A tryptophan on a helix of bacterial ribose 5-phosphate isomerase B stood out at one end of the binding site. From there the site ran past small hydrophobic and charged side chains to a proline-containing loop. The binder was a three-helix miniprotein of 63 residues. All structures and effects on binding came from prediction, and none was measured.

Target sequence: MIIALGTDHSGFALKSELTEYMESIGIRIIDHGAYTPERIDFPDIARLVCESVRKGEADRGMMLCGSGLGACIAANKIPGIRAAVCHDVYSAHQGVEHDDVNVLCLGGKIIGPWHAKDIISAFVNAKFSTDTYFRQRLQKLDQLELDYAREWVRRNDVP

Starting binder: SERARMLIYIALLTAFNYKRGWATAEEVREDLAEARRVFARLGVPDDYAEQVEQAEEILRRGR

This is the structural model for those sequences.
Amino acid sequence: MIIALGTDHSGFALKSELTEYMESIGIRIIDHGAYTPERIDFPDIARLVCESVRKGEADRGMMLCGSGLGACIAANKIPGIRAAVCHDVYSAHQGVEHDDVNVLCLGGKIIGPWHAKDIISAFVNAKFSTDTYFRQRLQKLDQLELDYAREWVRRNDVP
Amino acid sequence: SERARMLIYIALLTAFNYKRGWATAEEVREDLAEARRVFARLGVPDDYAEQVEQAEEILRRGR
Repeated sequence: MIIALGTDHSGFALKSELTEYMESIGIRIIDHGAYTPERIDFPDIARLVCESVRKGEADRGMMLCGSGLGACIAANKIPGIRAAVCHDVYSAHQGVEHDDVNVLCLGGKIIGPWHAKDIISAFVNAKFSTDTYFRQRLQKLDQLELDYAREWVRRNDVP
Repeated sequence: SERARMLIYIALLTAFNYKRGWATAEEVREDLAEARRVFARLGVPDDYAEQVEQAEEILRRGR
């Protein structure tokens, strides 16, 4: 599995330890930074990580930020991305299994490295369910996004 | 160009839905054609060209 990884300054302290952990379990990392503890904006990190996932250069993405919330919001604006903040093991695997989550967001100010490793293990080992129930729900989710994008185009279609 | 950006966004969403198995190749082609007509009127293929190419690549590769 290839994971695109990105951090802001708030997640930077965990990056080295979590990268080492993921490599120890056979994960390959595409590292989008940050490369220093200097301040960087989460939308810029989200763009880099999510573009690797969207283009198929990485199988999944991971973002380490202060809370993970802003990064998650930003990621979900990018086509093909289903991002979730997961600070427990259950949501980490269920998000993949039921909702086809492909980008994990973690808060470096919320969890320590031991808990983060358990969450990461659950995320990378989970697979999207083959049950048609979950596929049908995601079809409705994807249609919701299309419907409002097309509505915006119709409202702004001035002759 | 905000409208052009949204049309490309729609085409890429539909391409991902095609890859996921619930949109048709014809739906992707229709959305791409609409985006390209707007590009032709504006005369500028810019940073949106990559997103159009990605949607076309998804369509070429199939599901």

The binder's first helix lay along the target from Trp152 to Pro79, with the other two adding polar contacts. Each design was made from the baseline, the best binder so far.

## Design 1

Binder tyrosine 9, which touched the target's Pro79 and Ala149 and hydrogen-bonded to its Glu145, was changed to histidine. This was expected to enhance affinity, and the design became the baseline. Histidine gave up Ala149 but kept the other contacts, while binder Thr14 and Arg20 found target Arg150 and Asp100. The smaller ring may have let the helix settle differently.

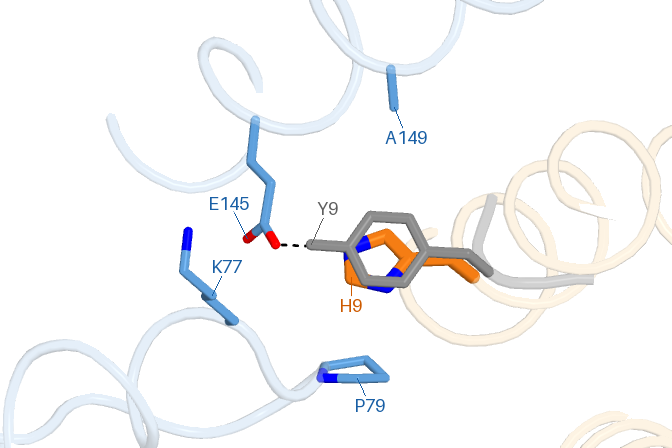
Tyrosine 9 to histidine near target Pro79 and Glu145, with the old side chain gray, the new one orange and target residues blue. The close-ups each come from a single predicted structure, whose polar contacts are dashed; the description keeps to bonds found in a majority of the models.

## Design 2

Arginine 3 went to tyrosine and isoleucine 10 to serine. The arginine had met target Val153 and paired with Asp157; the isoleucine had rested against target Ala149 and Arg150. The design scored far below the baseline and could not be placed reliably. Losing a hydrophobic side chain mid-interface was a plausible, though not isolated, cause.

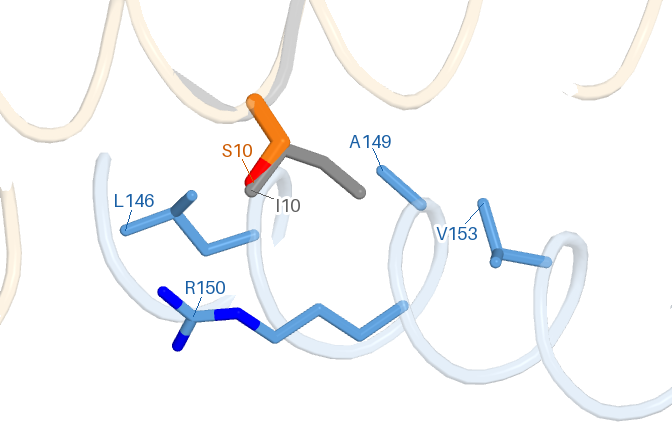
Isoleucine 10 to serine, overlaid on the earlier pose near target Ala149 and Arg150.

## Design 3

Threonine 24, a binder loop residue without lasting target contact, became serine. Predicted affinity was essentially unchanged, and the baseline stayed. Serine also made no steady contact, so the missing methyl group probably mattered little.

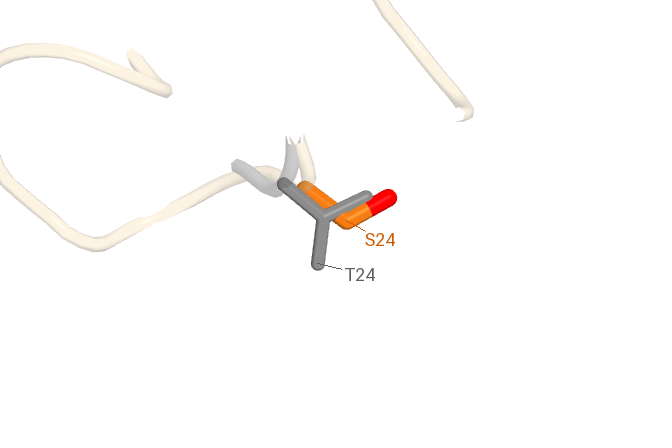
Threonine 24 to serine, with no target residue close enough to draw.

## Design 4

The substitutions were phenylalanine 16 to leucine and proline 45 to glutamate. The phenylalanine had covered target Pro79 and Gly80, while the third-helix proline lay off the interface. The pair scored above the baseline and was carried forward. Leucine only grazed that loop, and binder Leu13 and Asn17 reached target Asp142. Less bulk may have reseated the first helix, or Glu45, still off the interface, may have suited a helix better than proline.

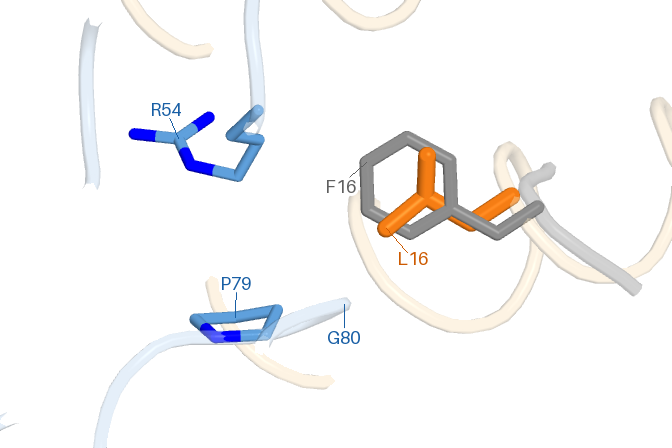
Phenylalanine 16 to leucine beside target Arg54, Pro79 and Gly80.

## Design 5

Isoleucine 10, against target Ala149 and Arg150, became phenylalanine, and glutamate 50, salt-bridged to target Lys55, became arginine. Together they were expected to reduce affinity greatly. No dependable binding arrangement emerged. The ring may have been too large for the space between the helices, and the charge reversal may have repelled the lysine.

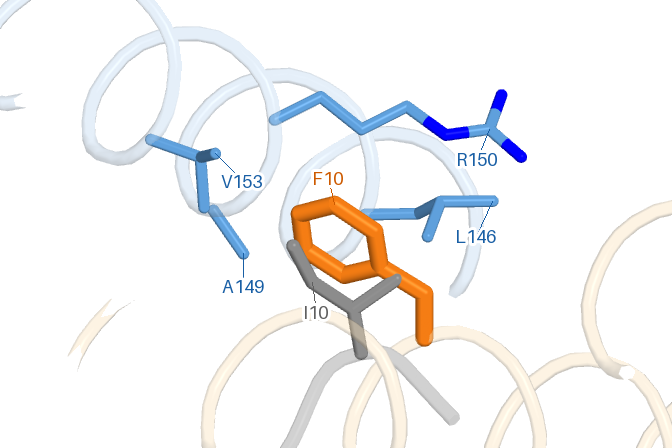
Isoleucine 10 to phenylalanine near target Leu146, Ala149, Arg150 and Val153.

## Design 6

This design changed leucine 7, which lay on target Val153, to tyrosine, and leucine 16, at the edge of target Pro79 and Gly80, to glutamine. It scored far below the baseline. Tyr7 added a hydrogen bond to target Asp157 and Gln16 met Gly80, but binder Leu13 and Asn17 left Asp142, and Thr14 lost Arg150. The new contacts apparently came at the cost of the helix's fit farther along.

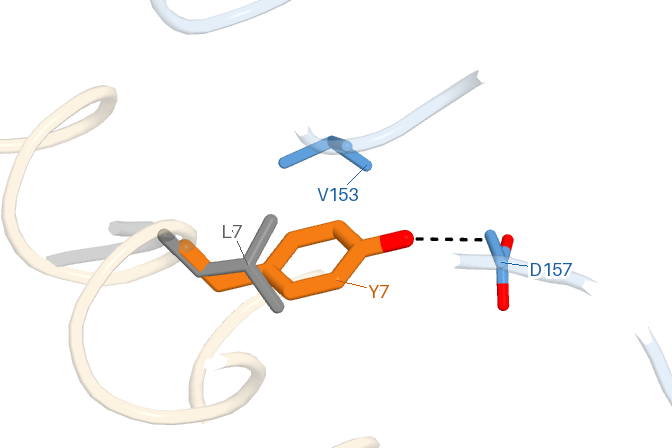
Leucine 7 to tyrosine near target Val153 and Asp157.

## Design 7

Leucine 12 was changed to phenylalanine and leucine 13 to methionine. The former had touched target Pro79, the latter target Asp142, Glu145 and Leu146. The combination was expected to reduce affinity. Phe12 additionally reached target Arg54 and Met13 reached Pro79, but binder Asn17 lost Asp142. The longer side chains may have held the helix slightly away.

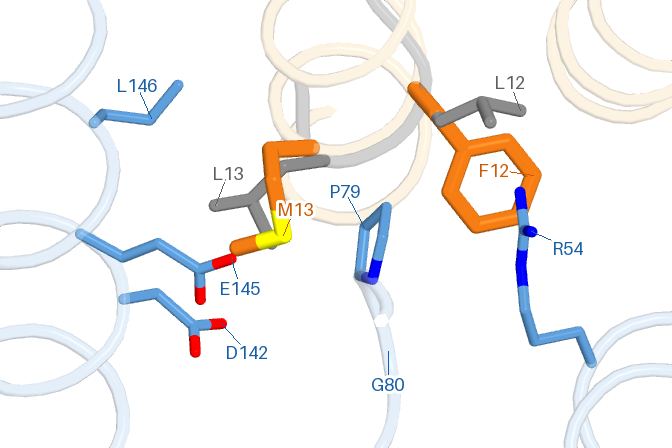
Leucine 12 to phenylalanine and leucine 13 to methionine near target Arg54, Pro79 and Leu146.

## Design 8

Methionine 6, spanning target Ala149, Trp152 and Val153, became threonine, and tryptophan 22, lying across target Arg135, Leu138 and Gln139, became tyrosine. The result scored far below the baseline. Thr6 no longer reached Ala149, and Tyr22 retained only Gln139. Both smaller residues probably buried less surface, weakening opposite ends of the interface.

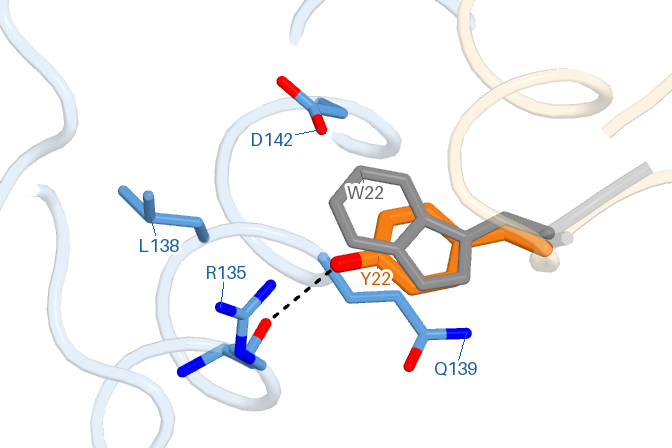
Tryptophan 22 to tyrosine near target Arg135, Leu138 and Gln139.

## Design 9

In the binder's loop, glycine 21 went to serine and tryptophan 22 to histidine. The glycine had brushed target Arg135, and the tryptophan had covered Arg135, Leu138 and Gln139. These substitutions were expected to reduce affinity sharply. Ser21 made no lasting contact, His22 kept only Gln139, and binder His9 lost its hydrogen bond to target Glu145. A small polar ring was probably a poor replacement for the broad indole, though serine may have contributed.

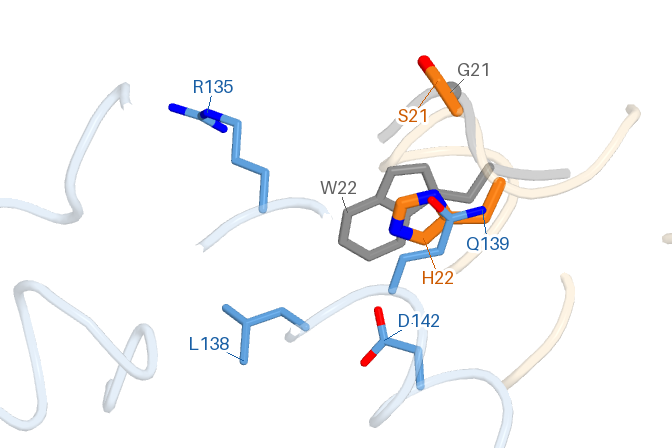
Glycine 21 to serine and tryptophan 22 to histidine near target Arg135, Leu138 and Gln139.

## Design 10

Glycine 21, just within reach of target Arg135, was changed to leucine alone. The design scored far below the baseline, and its position on the target was uncertain. A bulky side chain probably crowded the target or distorted the loop carrying binder Trp22.

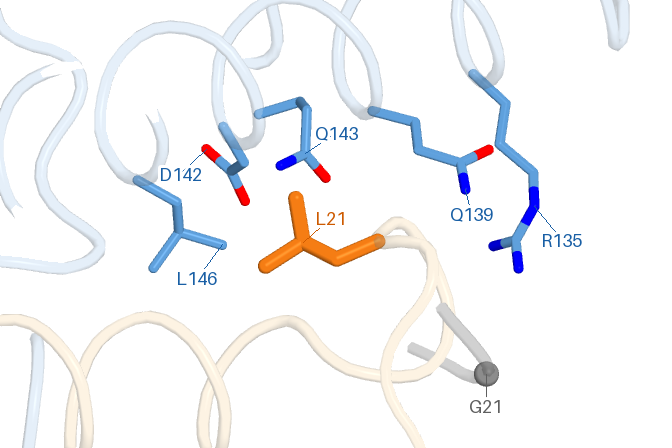
Glycine 21 to leucine, overlaid on the earlier pose near target Arg135, Gln139 and Asp142.

## Design 11

Leucine 12, on target Pro79, became methionine, and glutamate 50, paired with target Lys55, became arginine. This was expected to reduce affinity. Met12 kept the proline contact, but Arg50 put a positive charge beside the lysine, and binder Leu13 and Asn17 lost target Asp142. Repulsion was a likely contributor. The milder loss than in design 5 suggested that Phe10 had done additional harm there.

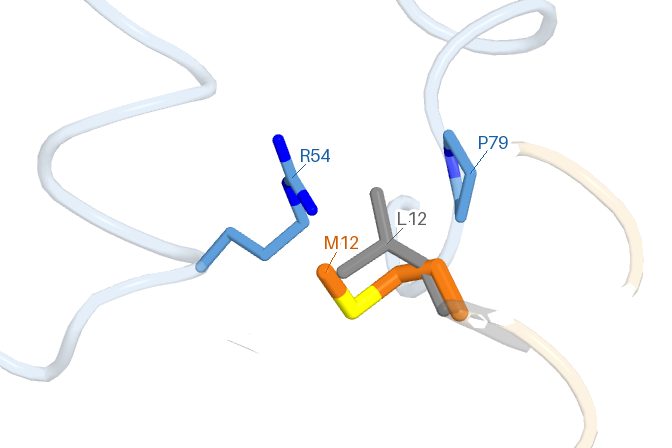
Leucine 12 to methionine near target Arg54 and Pro79.

## Design 12

Arginine 3 went to valine and glutamate 30 to alanine. The arginine had touched target Trp152, hydrogen-bonded to the Val153 backbone and formed a salt bridge with Asp157; the second-helix glutamate had no steady target contact. The design scored above the baseline and replaced it. Val3 nestled against target Trp152, Asn156 and Asp157, while binder Arg41 took over the salt bridge. Compact packing with the charge pairing preserved may explain the gain, although Ala30, still off the interface, could have stabilized its helix.

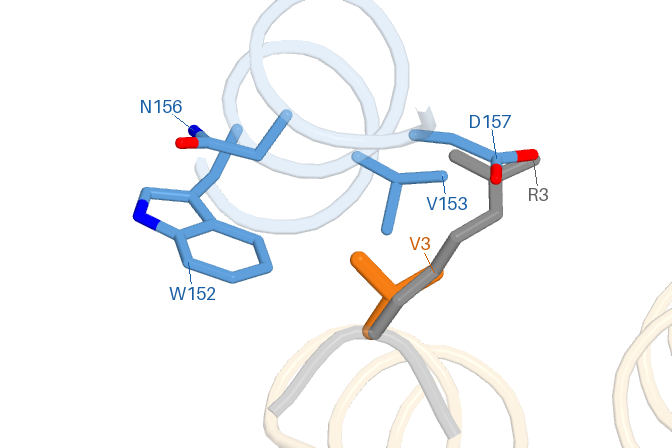
Arginine 3 to valine near target Trp152, Asn156 and Asp157.

## Design 13

Valine 3, against target Trp152, Asn156 and Asp157, and leucine 7, against target Val153, both became tryptophan. The pair scored below the baseline. Trp3 touched target Trp152 and Val158, and Trp7 stayed on Val153, but binder Arg41 traded its Asp157 salt bridge for a hydrogen bond to the target's Pro159 backbone. The large rings may have displaced the target's tail.

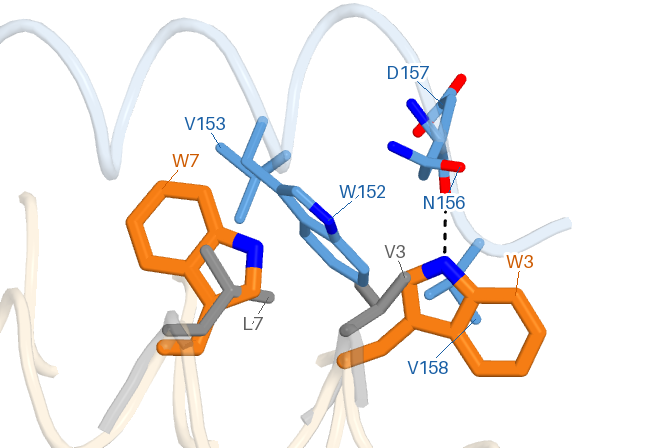
Valine 3 and leucine 7 to tryptophan near target Trp152, Val153 and Asp157.

## Design 14

Glutamate 2, which leaned on target Trp152, became glutamine. The design scored about level with the baseline and was not kept. Glutamine made the same contact, suggesting that charge mattered little there.

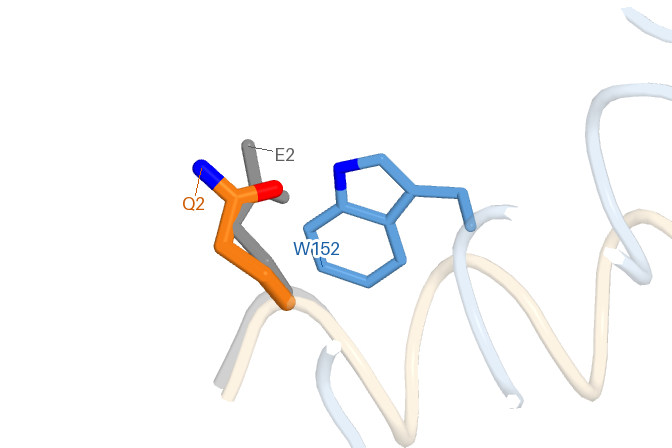
Glutamate 2 to glutamine beside target Trp152.

## Design 15

Glycine 21 went to alanine and glutamine 54 to asparagine. The glycine had no steady target contact in this baseline; the third-helix glutamine had hydrogen-bonded to target Arg54 and touched Lys55. The pair was expected to enhance affinity and became the baseline. Ala21 brushed target Arg135, Asn54 kept the hydrogen bond, and binder Leu12 gained target Arg54. A methyl group may have steadied the loop without leucine's crowding, or the shorter amide may have allowed a closer approach.

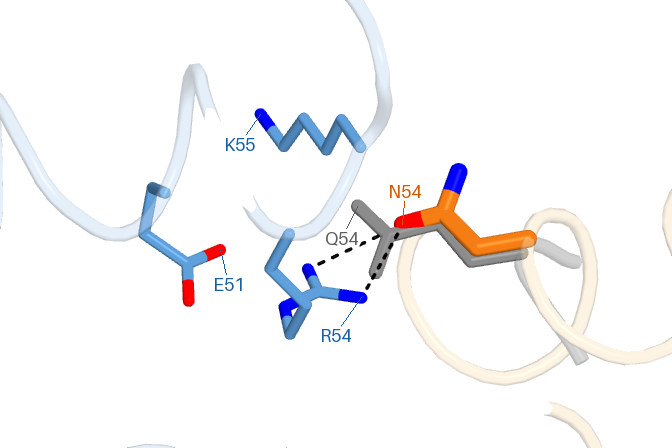
Glutamine 54 to asparagine near target Glu51, Arg54 and Lys55.

## Design 16

Histidine 9, which met target Pro79 and hydrogen-bonded to Glu145, became asparagine, and tryptophan 22, on target Arg135, Leu138 and Gln139, became tyrosine. The design scored far below the baseline. Asn9 lost the hydrogen bond, while Tyr22 kept Gln139 and bonded to the Arg135 backbone but left Leu138. Binder Leu12 and Asn54 also lost their target contacts. Either shorter reach at 9 or reduced coverage at 22 could have been responsible.

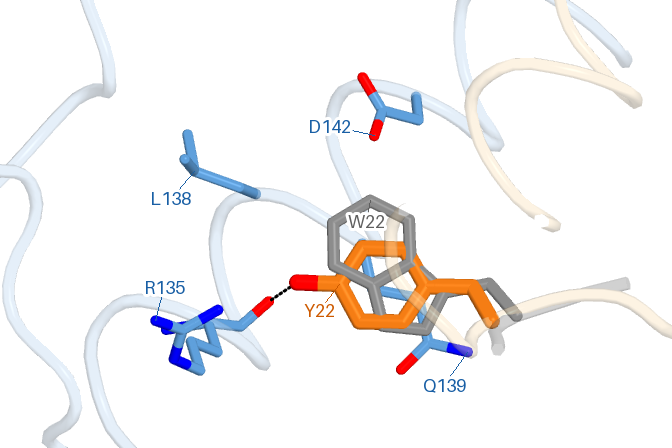
Tryptophan 22 to tyrosine beside target Arg135, Leu138, Gln139 and Asp142.

## Design 17

Leucine 16, lightly touching target Pro79 and Gly80, returned to phenylalanine, and alanine 21, brushing target Arg135, returned to glycine. This was expected to reduce affinity greatly. Phe16 spread over target Arg54, Pro79 and Gly80, and Gly21 made no steady contact. Binder His9 and Thr14 lost their hydrogen bonds to target Glu145 and Arg150. The ring may have shifted the helix, but both residues had appeared in earlier baselines, and the contacts did not fully explain so large a loss.

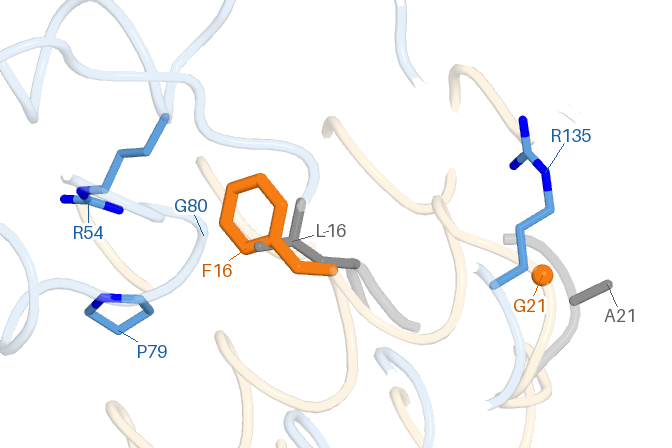
Leucine 16 to phenylalanine and alanine 21 to glycine near target Arg54, Pro79, Gly80 and Arg135.

## The final binder

Design 15 was the best overall, scoring far above the start with a confidently predicted interface. It carried Val3, His9, Leu16, Ala21, Ala30, Glu45 and Asn54.

Final sequence: SEVARMLIHIALLTALNYKRAWATAEEVRADLAEARRVFARLGVEDDYAEQVENAEEILRRGR

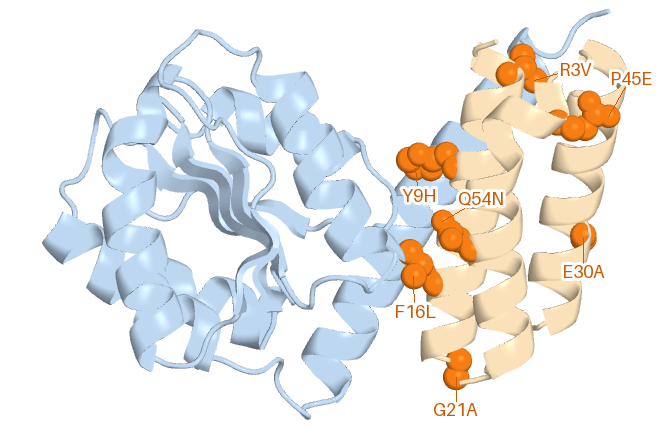
The final complex, with the target pale blue, the binder pale orange and side chains that differ from the start as orange spheres.

## What the target wanted

The predictions favored moderately sized hydrophobic residues along the binder's first helix: Val3, Met6 and Leu7 around target Trp152 and Val153, Ile10 against Ala149 and Arg150, Leu12 on Pro79, and Leu13 by Leu146. Leucine was preferred at 16. The loop did best with a small residue at 21 and tryptophan at 22, covering target Arg135, Leu138 and Gln139.

The favored polar contacts joined binder His9 to target Glu145, Thr14 and Asp31 to Arg150, Arg20 to Asp100, Arg41 to Asp157, Glu50 to Lys55, and Asn54 to Arg54. Positions 2 and 24 tolerated conservative substitutions.

The predictions argued against bulk at 21. With less certainty, because the substitutions came in pairs, they also disfavored aromatic rings at 3, 7, 10, 12 and 16, smaller polar residues at 6 and 10, asparagine at 9, smaller rings at 22, and a positive charge at 50.